# Side-chain changes in a minibinder against peptide deformylase 1

The site on bacterial peptide deformylase 1 posed a mixed chemical problem: exposed backbone groups and charged side chains lay beside aromatic rings, so a binder had to cover nonpolar surface while giving polar groups suitable partners. Changes to a 74-residue minibinder were tried in rounds, each on the best design so far, called the working design. No binding was measured; all structures and outcomes were computed predictions.

Target sequence: MFKILQYPDPRLKTAAQRVEKFDDALQKMIDEMFETHYAATNCAALAATQLDMENPKHITVIDFSPNKDQPLCLVNAEIIERSGEHTEEEGCMSVGGGTFEKVTRAAKIKVRARDRYGKPVEFEADGFMAKCIQHELDHLNGIIFLDRLSTLKRGRIDKRLGKLRRQGKV

Starting binder sequence: MQFSEEFMEEFQKAHAELLRKARKTKNIRELRRFARRLVRRLRRNKKISRSETDEFRNWARRFIRDFEEALKNQ

This is the structural model for those sequences.
């Protein structure tokens, strides 16, 4: 099971590497990512760049189901179409202190990816799934949702998180 | 991505209520009506996003569809 990196950890700025081989080592890594996901409180999804792995791969694991029985793994995912806009609060397993802030994302997306076994998949998403995939693909490019906020909001959040860290609360 | 604490708490409550209702009735129409009331309750909560509420609605619709199919096979 991996540790989830916490902002301001500089490893969160690492861009993920493309997966070239769909082998048993990859399957074990993905299994461990899902273990980490299912063990984390209120977790909707994780990107490999949020985890304490070396040379993080371009992988995200998603499961919104209450019974943890609808896993979705996207490998080498890219958004090939975007339309509309939607602004809602986002939170991140790598940003503590109960931090939720509004971020504007595309309302609908079309995703091209591979599943965990290398099989091509292509689908459209909206709602929470669209928001989630955009959030996770940002992570895989070394971008966290705080990077999408105004300088003023970012500054207020950094001040609050710094105070909490000095108090041992994050 | 993280779900809000408020959503997770309210989802768990609504989830349990729907399962309990499903154990007491074989009336699919009544179950759908009950699920719609749960969705409305979540939507009235200002700390829960619309997309989060829609995730509960999607789960409930799927649950009821599966429940209806299970009844046909008994």

Target residues are labelled as such; all others belong to the binder.

## Round 1

The change p.Gln2Met altered a residue in the N-terminal loop that lay against target Asn42, Gly91, Cys92, Met93 and Phe100. The mutation boosted predicted affinity and entered the working design. Methionine kept the same neighbours and the backbone hydrogen bond to target Gly91. Its flexible, nonpolar chain probably suited target Met93 and Phe100 better than an amide did.

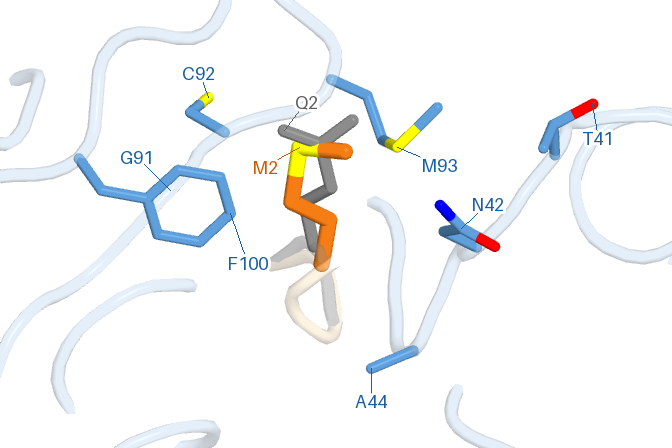
The p.Gln2Met change, with the old side chain gray, the new one orange, and target residues including Asn42, Met93 and Phe100 blue. Only one of the repeated predictions is pictured each time, with dashes for its possible hydrogen bonds; the discussion ignores those that don't recur across predictions.

## Round 2

In p.Ser4Leu + p.Glu55Trp, the original loop serine touched target Phe100, and the helix 3 glutamate rested on target Phe64 and Phe128. The predicted outcome was a loss of affinity, and neither change was kept. Leu4 still met target Phe100, but Trp55 lost target Phe128, and Met1 lost its packing against target Ala44. The added bulk may have shifted the binder.

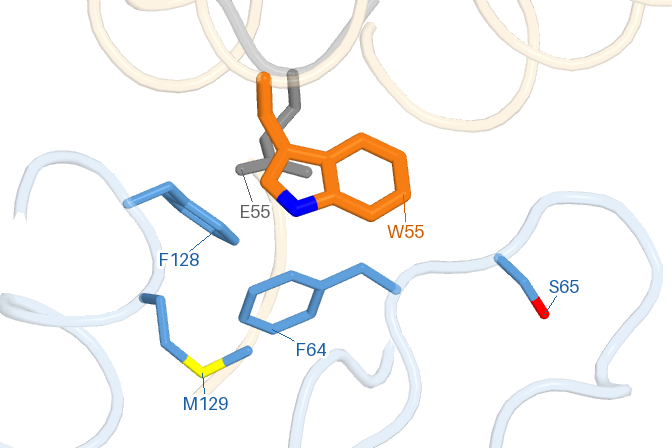
The p.Glu55Trp change beside target Phe64 and Phe128.

## Round 3

The set p.Met2Phe + p.Ser4Phe + p.Glu55Ile replaced two loop residues adjoining target Phe100 and the glutamate on target Phe64 and Phe128. In this mutant, modelled binding was greatly diminished, and the set was dropped. All three positions retained their partners, and Phe4 also reached target Glu89. The contacts did not explain the loss, although the new rings may have strained the loop.

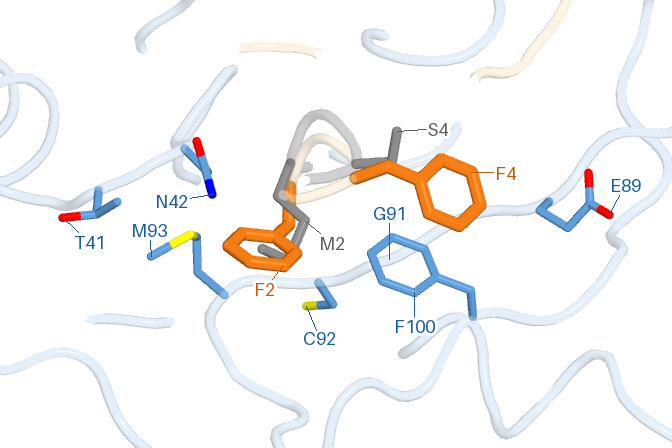
The p.Met2Phe + p.Ser4Phe changes near target Asn42, Glu89, Met93 and Phe100.

## Round 4

The change p.Phe3Asp replaced a loop residue whose ring sat among target Ala44, Phe64 and Phe128 and whose backbone bonded to that of target Asn42. Predicted binding suffered severely, so Phe3 stayed. The model could not place this variant reliably. A carboxylate would plausibly be costly to bury in that nonpolar patch.

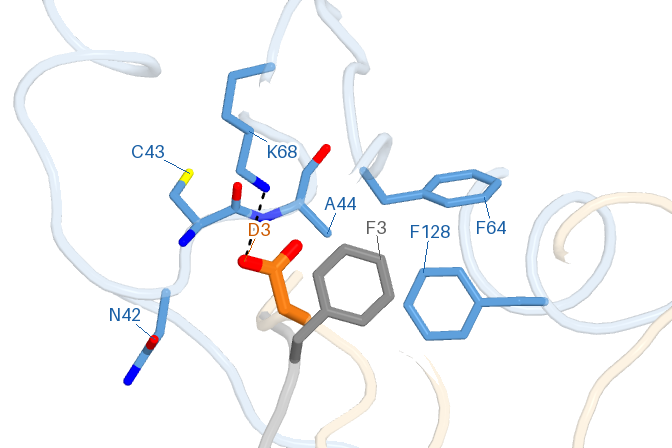
The p.Phe3Asp change with target Asn42, Ala44, Phe64 and Phe128.

## Round 5

Before p.Met1Asp, the terminal methionine contacted target Ala44, Glu90, Phe128, Lys131, Cys132 and His135, and its backbone hydrogen-bonded to target Ala44, Ala45 and Glu136. The variant was computed to underperform the working design by a wide margin and was discarded. No dependable bound arrangement emerged. Repulsion from target Glu90 and Glu136 was one possible cause.

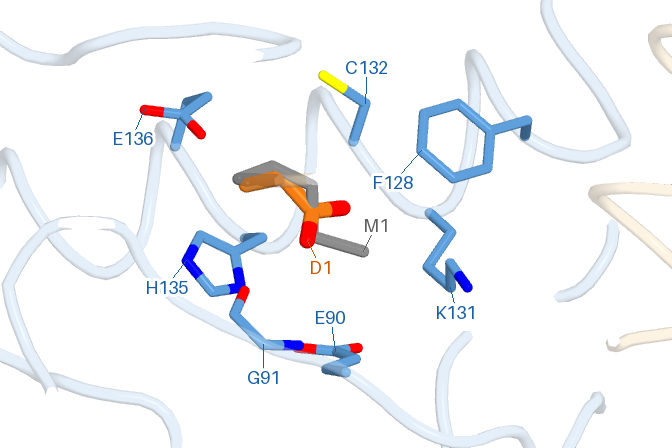
The p.Met1Asp change with target Glu90, Cys132, His135 and Glu136.

## Round 6

The set p.Phe3Leu + p.Met8Ala + p.Ser51Thr altered the loop's ring, a helix 1 contact with target Asn42, and a helix 3 serine hydrogen-bonded to target Glu88 and Lys131. These mutations heavily compromised predicted affinity and were not retained. Leu3 kept the ring's partners, Ala8 only grazed target Asn42, and Thr51 held target Glu88 but lost the bond to target Lys131. Thinner packing may have contributed, but no change was isolated.

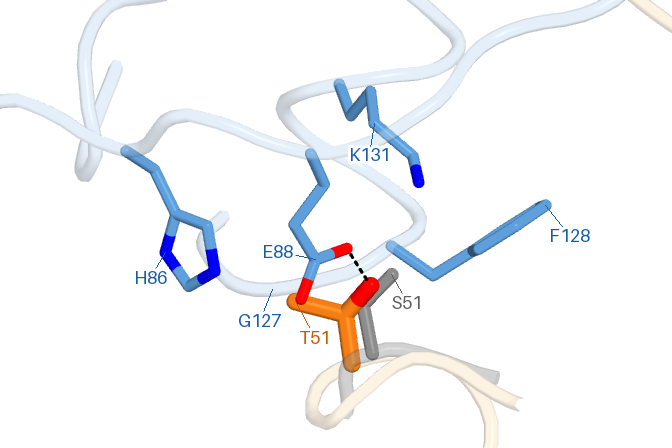
The p.Ser51Thr change near target His86, Glu88, Phe128 and Lys131.

## Round 7

The change p.Phe3Tyr added a hydroxyl to the ring lying against target Ala44, Phe64 and Phe128. The prediction was a large loss of affinity, and phenylalanine remained. Tyr3 formed a hydrogen bond to the backbone of target Phe64 but left target Ala44. Accommodating the hydroxyl apparently cost more than the new bond returned.

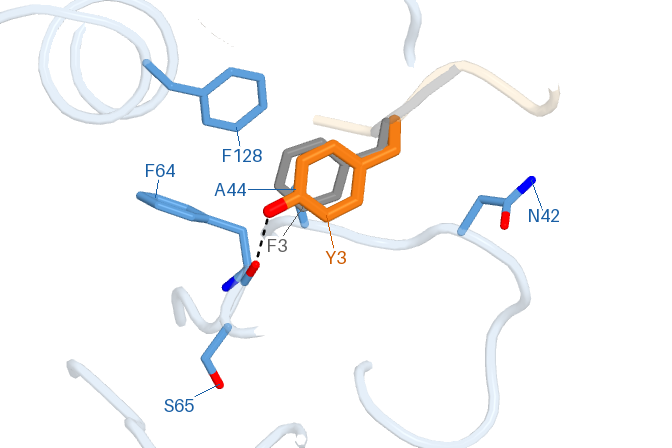
The p.Phe3Tyr change among target Ala44, Phe64 and Phe128.

## Round 8

With p.Glu55Asn, a shorter amide replaced the glutamate spanning target Phe64 and Phe128. The mutant's computed binding was sharply diminished, and it was set aside. Asn55 scarcely reached target Phe64 and no longer met target Phe128. This suggested that glutamate's methylene groups had supplied useful nonpolar cover.

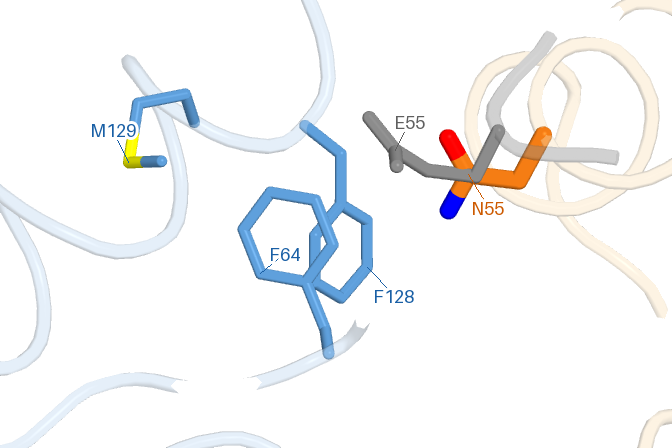
The p.Glu55Asn change beside target Phe64, Phe128 and Met129.

## Round 9

The pair p.Glu5Leu + p.Phe11Met lay in helix 1, where Glu5 brushed target Asn42 and Phe11 leaned on target Pro66. Predicted binding was essentially unaffected, and the working design stood. Leu5 remained peripheral, Met11 preserved the proline contact, and Gln12 gained a hydrogen bond to that proline's backbone. Another nonpolar side chain seemed able to stand in for the ring.

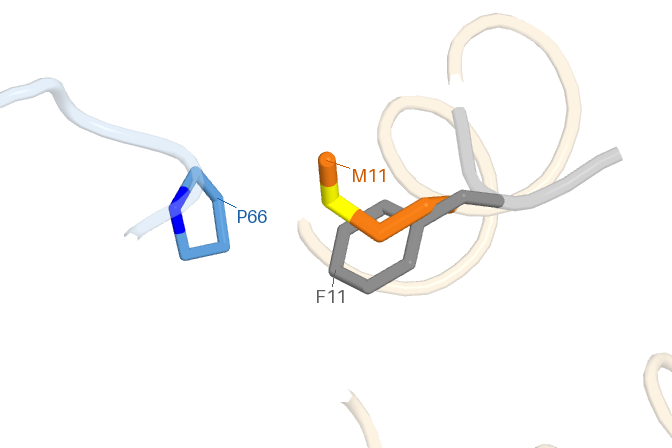
The p.Phe11Met change beside target Pro66.

## Round 10

Before p.His15Tyr + p.Leu19Thr + p.Glu55Val, His15 in helix 1 skimmed target Pro66, Leu19 had no lasting target contact, and Glu55 covered target Phe64 and Phe128. The set outperformed the working design in the prediction and replaced it. Tyr15 settled against target Pro66 and Asn67, Thr19 stayed off the interface, and Val55 retained both rings. Arg62 also gained a hydrogen bond to target Gln70. Fuller cover of the proline and a compact nonpolar residue at position 55 could each have helped.

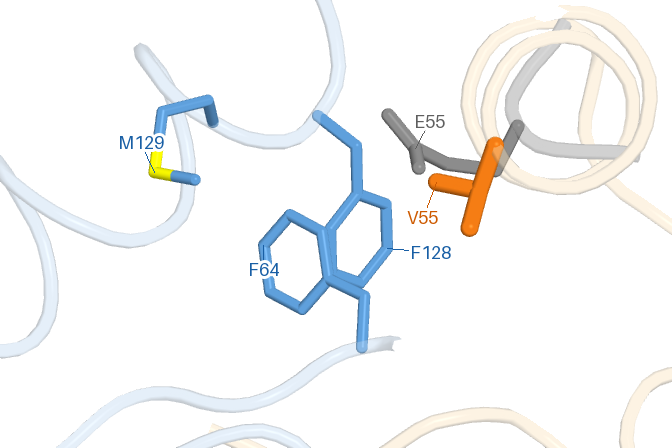
The p.Glu55Val change beside target Phe64, Phe128 and Met129.

## Round 11

The pair p.Ser4Trp + p.Arg62Leu replaced the serine next to target Phe100 and the helix 3 arginine bonded to target Gln70. The mutations strongly compromised expected affinity and were rejected. Trp4 still touched target Phe100, but Leu62 made no persistent contact, and Met1 lost its packing against target Ala44. Loop crowding, the missing arginine bond, or both may have been responsible.

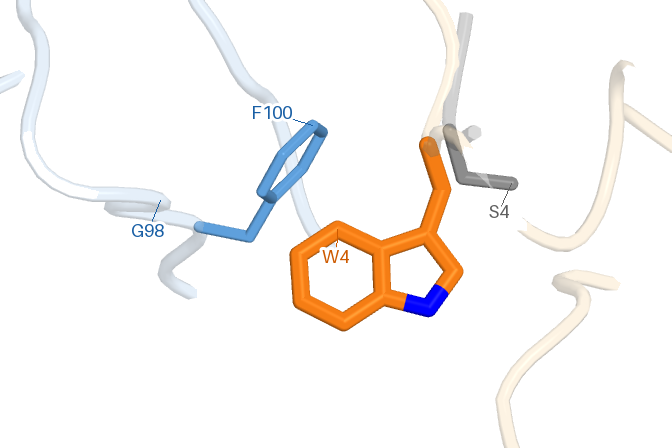
The p.Ser4Trp change near target Gly98 and Phe100.

## Round 12

In p.Ser4Thr + p.Phe11Tyr, the original residues touched target Phe100 and Pro66, respectively. The predicted outcome was a gain of affinity, and both changes were carried forward. Those contacts persisted, and Tyr11 added a hydrogen bond to the backbone of target Phe64. Unlike Tyr3, it gained this bond without giving up a packing partner, a plausible benefit, although threonine's extra methyl group may also have mattered.

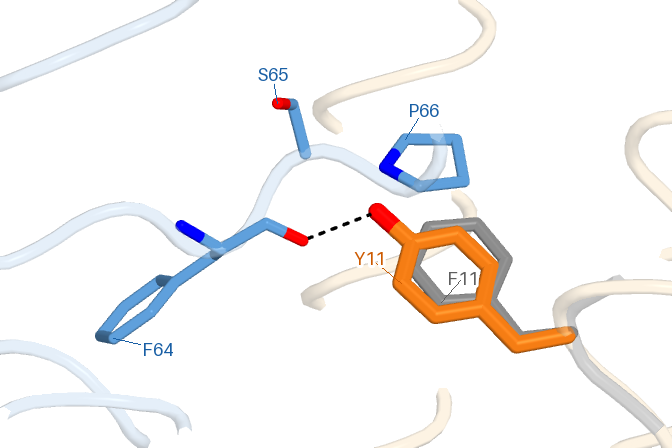
The p.Phe11Tyr change with target Phe64, Ser65 and Pro66.

## Round 13

The pair p.Phe3Leu + p.Met8Ala revisited the ring among target Ala44, Phe64 and Phe128 and the methionine on target Asn42, leaving Ser51 intact. Modelled binding of the mutant was much diminished, and it was dropped. Leu3 lost target Phe64, while Ala8 still met target Asn42. Leucine probably filled the patch less well, though its effect was not separated from alanine's.

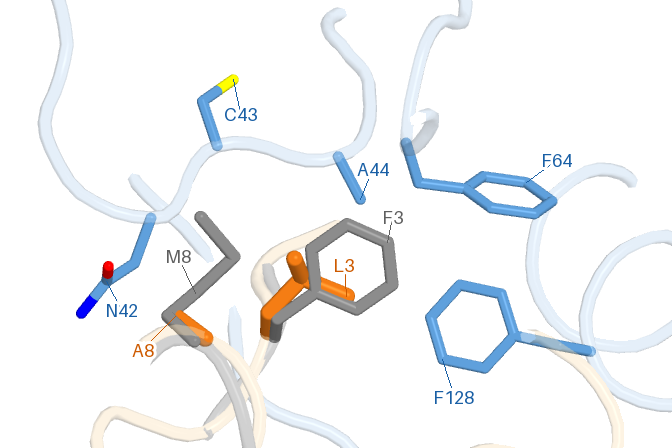
The p.Phe3Leu + p.Met8Ala changes with target Asn42, Ala44, Phe64 and Phe128.

## Round 14

The change p.Met1Val shortened the terminal side chain, whose neighbours included target Glu90, Lys131 and His135. Here computed binding was about the same, and methionine was retained. Valine packed only against target Phe128, Cys132 and His135 but preserved the backbone hydrogen bonds. Those bonds and a modest nonpolar group appeared sufficient.

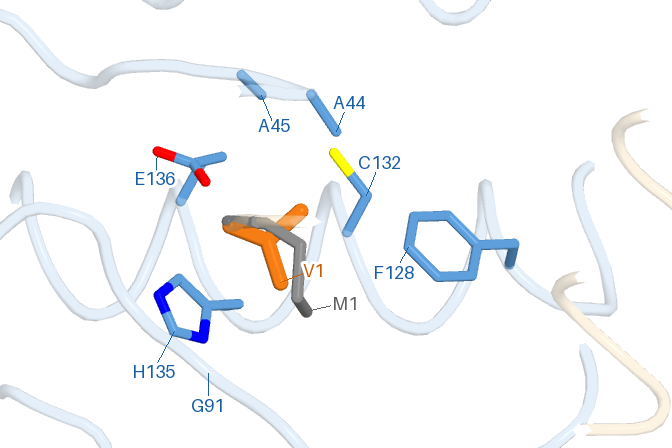
The p.Met1Val change among target Ala44, Cys132, His135 and Glu136.

## Round 15

Before p.Met8Lys + p.Gln12Met, both in helix 1, Met8 touched target Asn42 and Gln12 bonded to the backbone of target Pro66. The pair roughly matched the working design in predicted binding and was not adopted. Lys8 maintained its contact, while Met12 exchanged the hydrogen bond for packing against the proline. Both positions seemed tolerant of another long side chain.

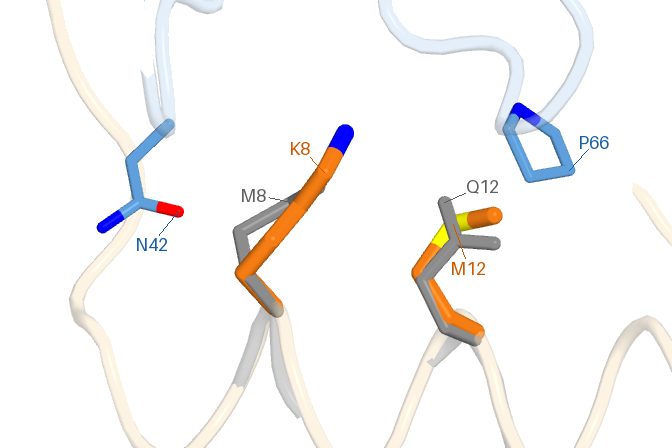
The p.Met8Lys + p.Gln12Met changes near target Asn42 and Pro66.

## Round 16

The set p.Met2Gln + p.Tyr15Lys + p.Arg62Gln altered residues lying against target Met93, Pro66 and Gln70, respectively. The mutations severely compromised predicted affinity and were discarded. Gln2 kept methionine's partners, Lys15 touched target Pro66 and bonded to target Asn67, and Gln62 had no stable contact. Gln12 also lost its hydrogen bond. Reversing round 1 probably contributed, perhaps alongside removal of the ring and the arginine.

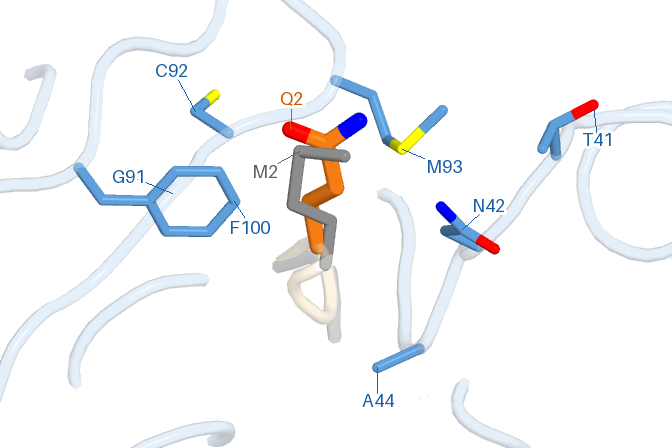
The p.Met2Gln change among target Asn42, Gly91, Met93 and Phe100.

## The resulting design

The best design emerged from round 12 and was predicted to bind far better than the start. It carried p.Gln2Met + p.Ser4Thr + p.Phe11Tyr + p.His15Tyr + p.Leu19Thr + p.Glu55Val, and its interface was modelled with confidence.

Final binder sequence: MMFTEEFMEEYQKAYAELTRKARKTKNIRELRRFARRLVRRLRRNKKISRSETDVFRNWARRFIRDFEEALKNQ

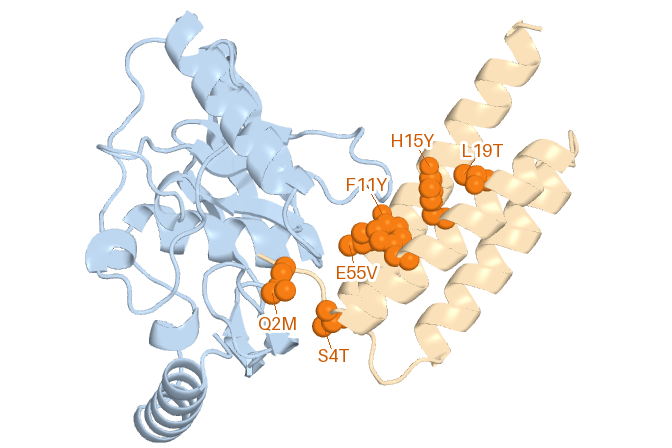
The whole final complex, with the target pale blue, the binder pale orange, and side chains differing from the start as orange spheres.

## What the target wanted from a binder

The predictions favored an N-terminal loop whose first three residues hydrogen-bonded to the target through their backbone and carried nonpolar side chains. Position 1 accepted methionine or valine, position 2 preferred methionine to glutamine, and position 3 did best with phenylalanine against target Ala44, Phe64 and Phe128.

Around this anchor, the favored design placed a small residue at position 4, valine at 55 across target Phe64 and Phe128, and tyrosines at 11 and 15 around target Pro66. Ser51 and Arg62 supplied hydrogen bonds to target Glu88 and Gln70. Support for these choices came mostly from combined changes.

The predictions argued against aspartate at position 1 or 3, tyrosine at 3 and asparagine at 55. Less certainly, they disfavored bulky residues at position 4, leucine at 3 and removal of Arg62, each tested only alongside other changes. Overall, they favored adding hydrogen bonds only where the existing nonpolar packing survived.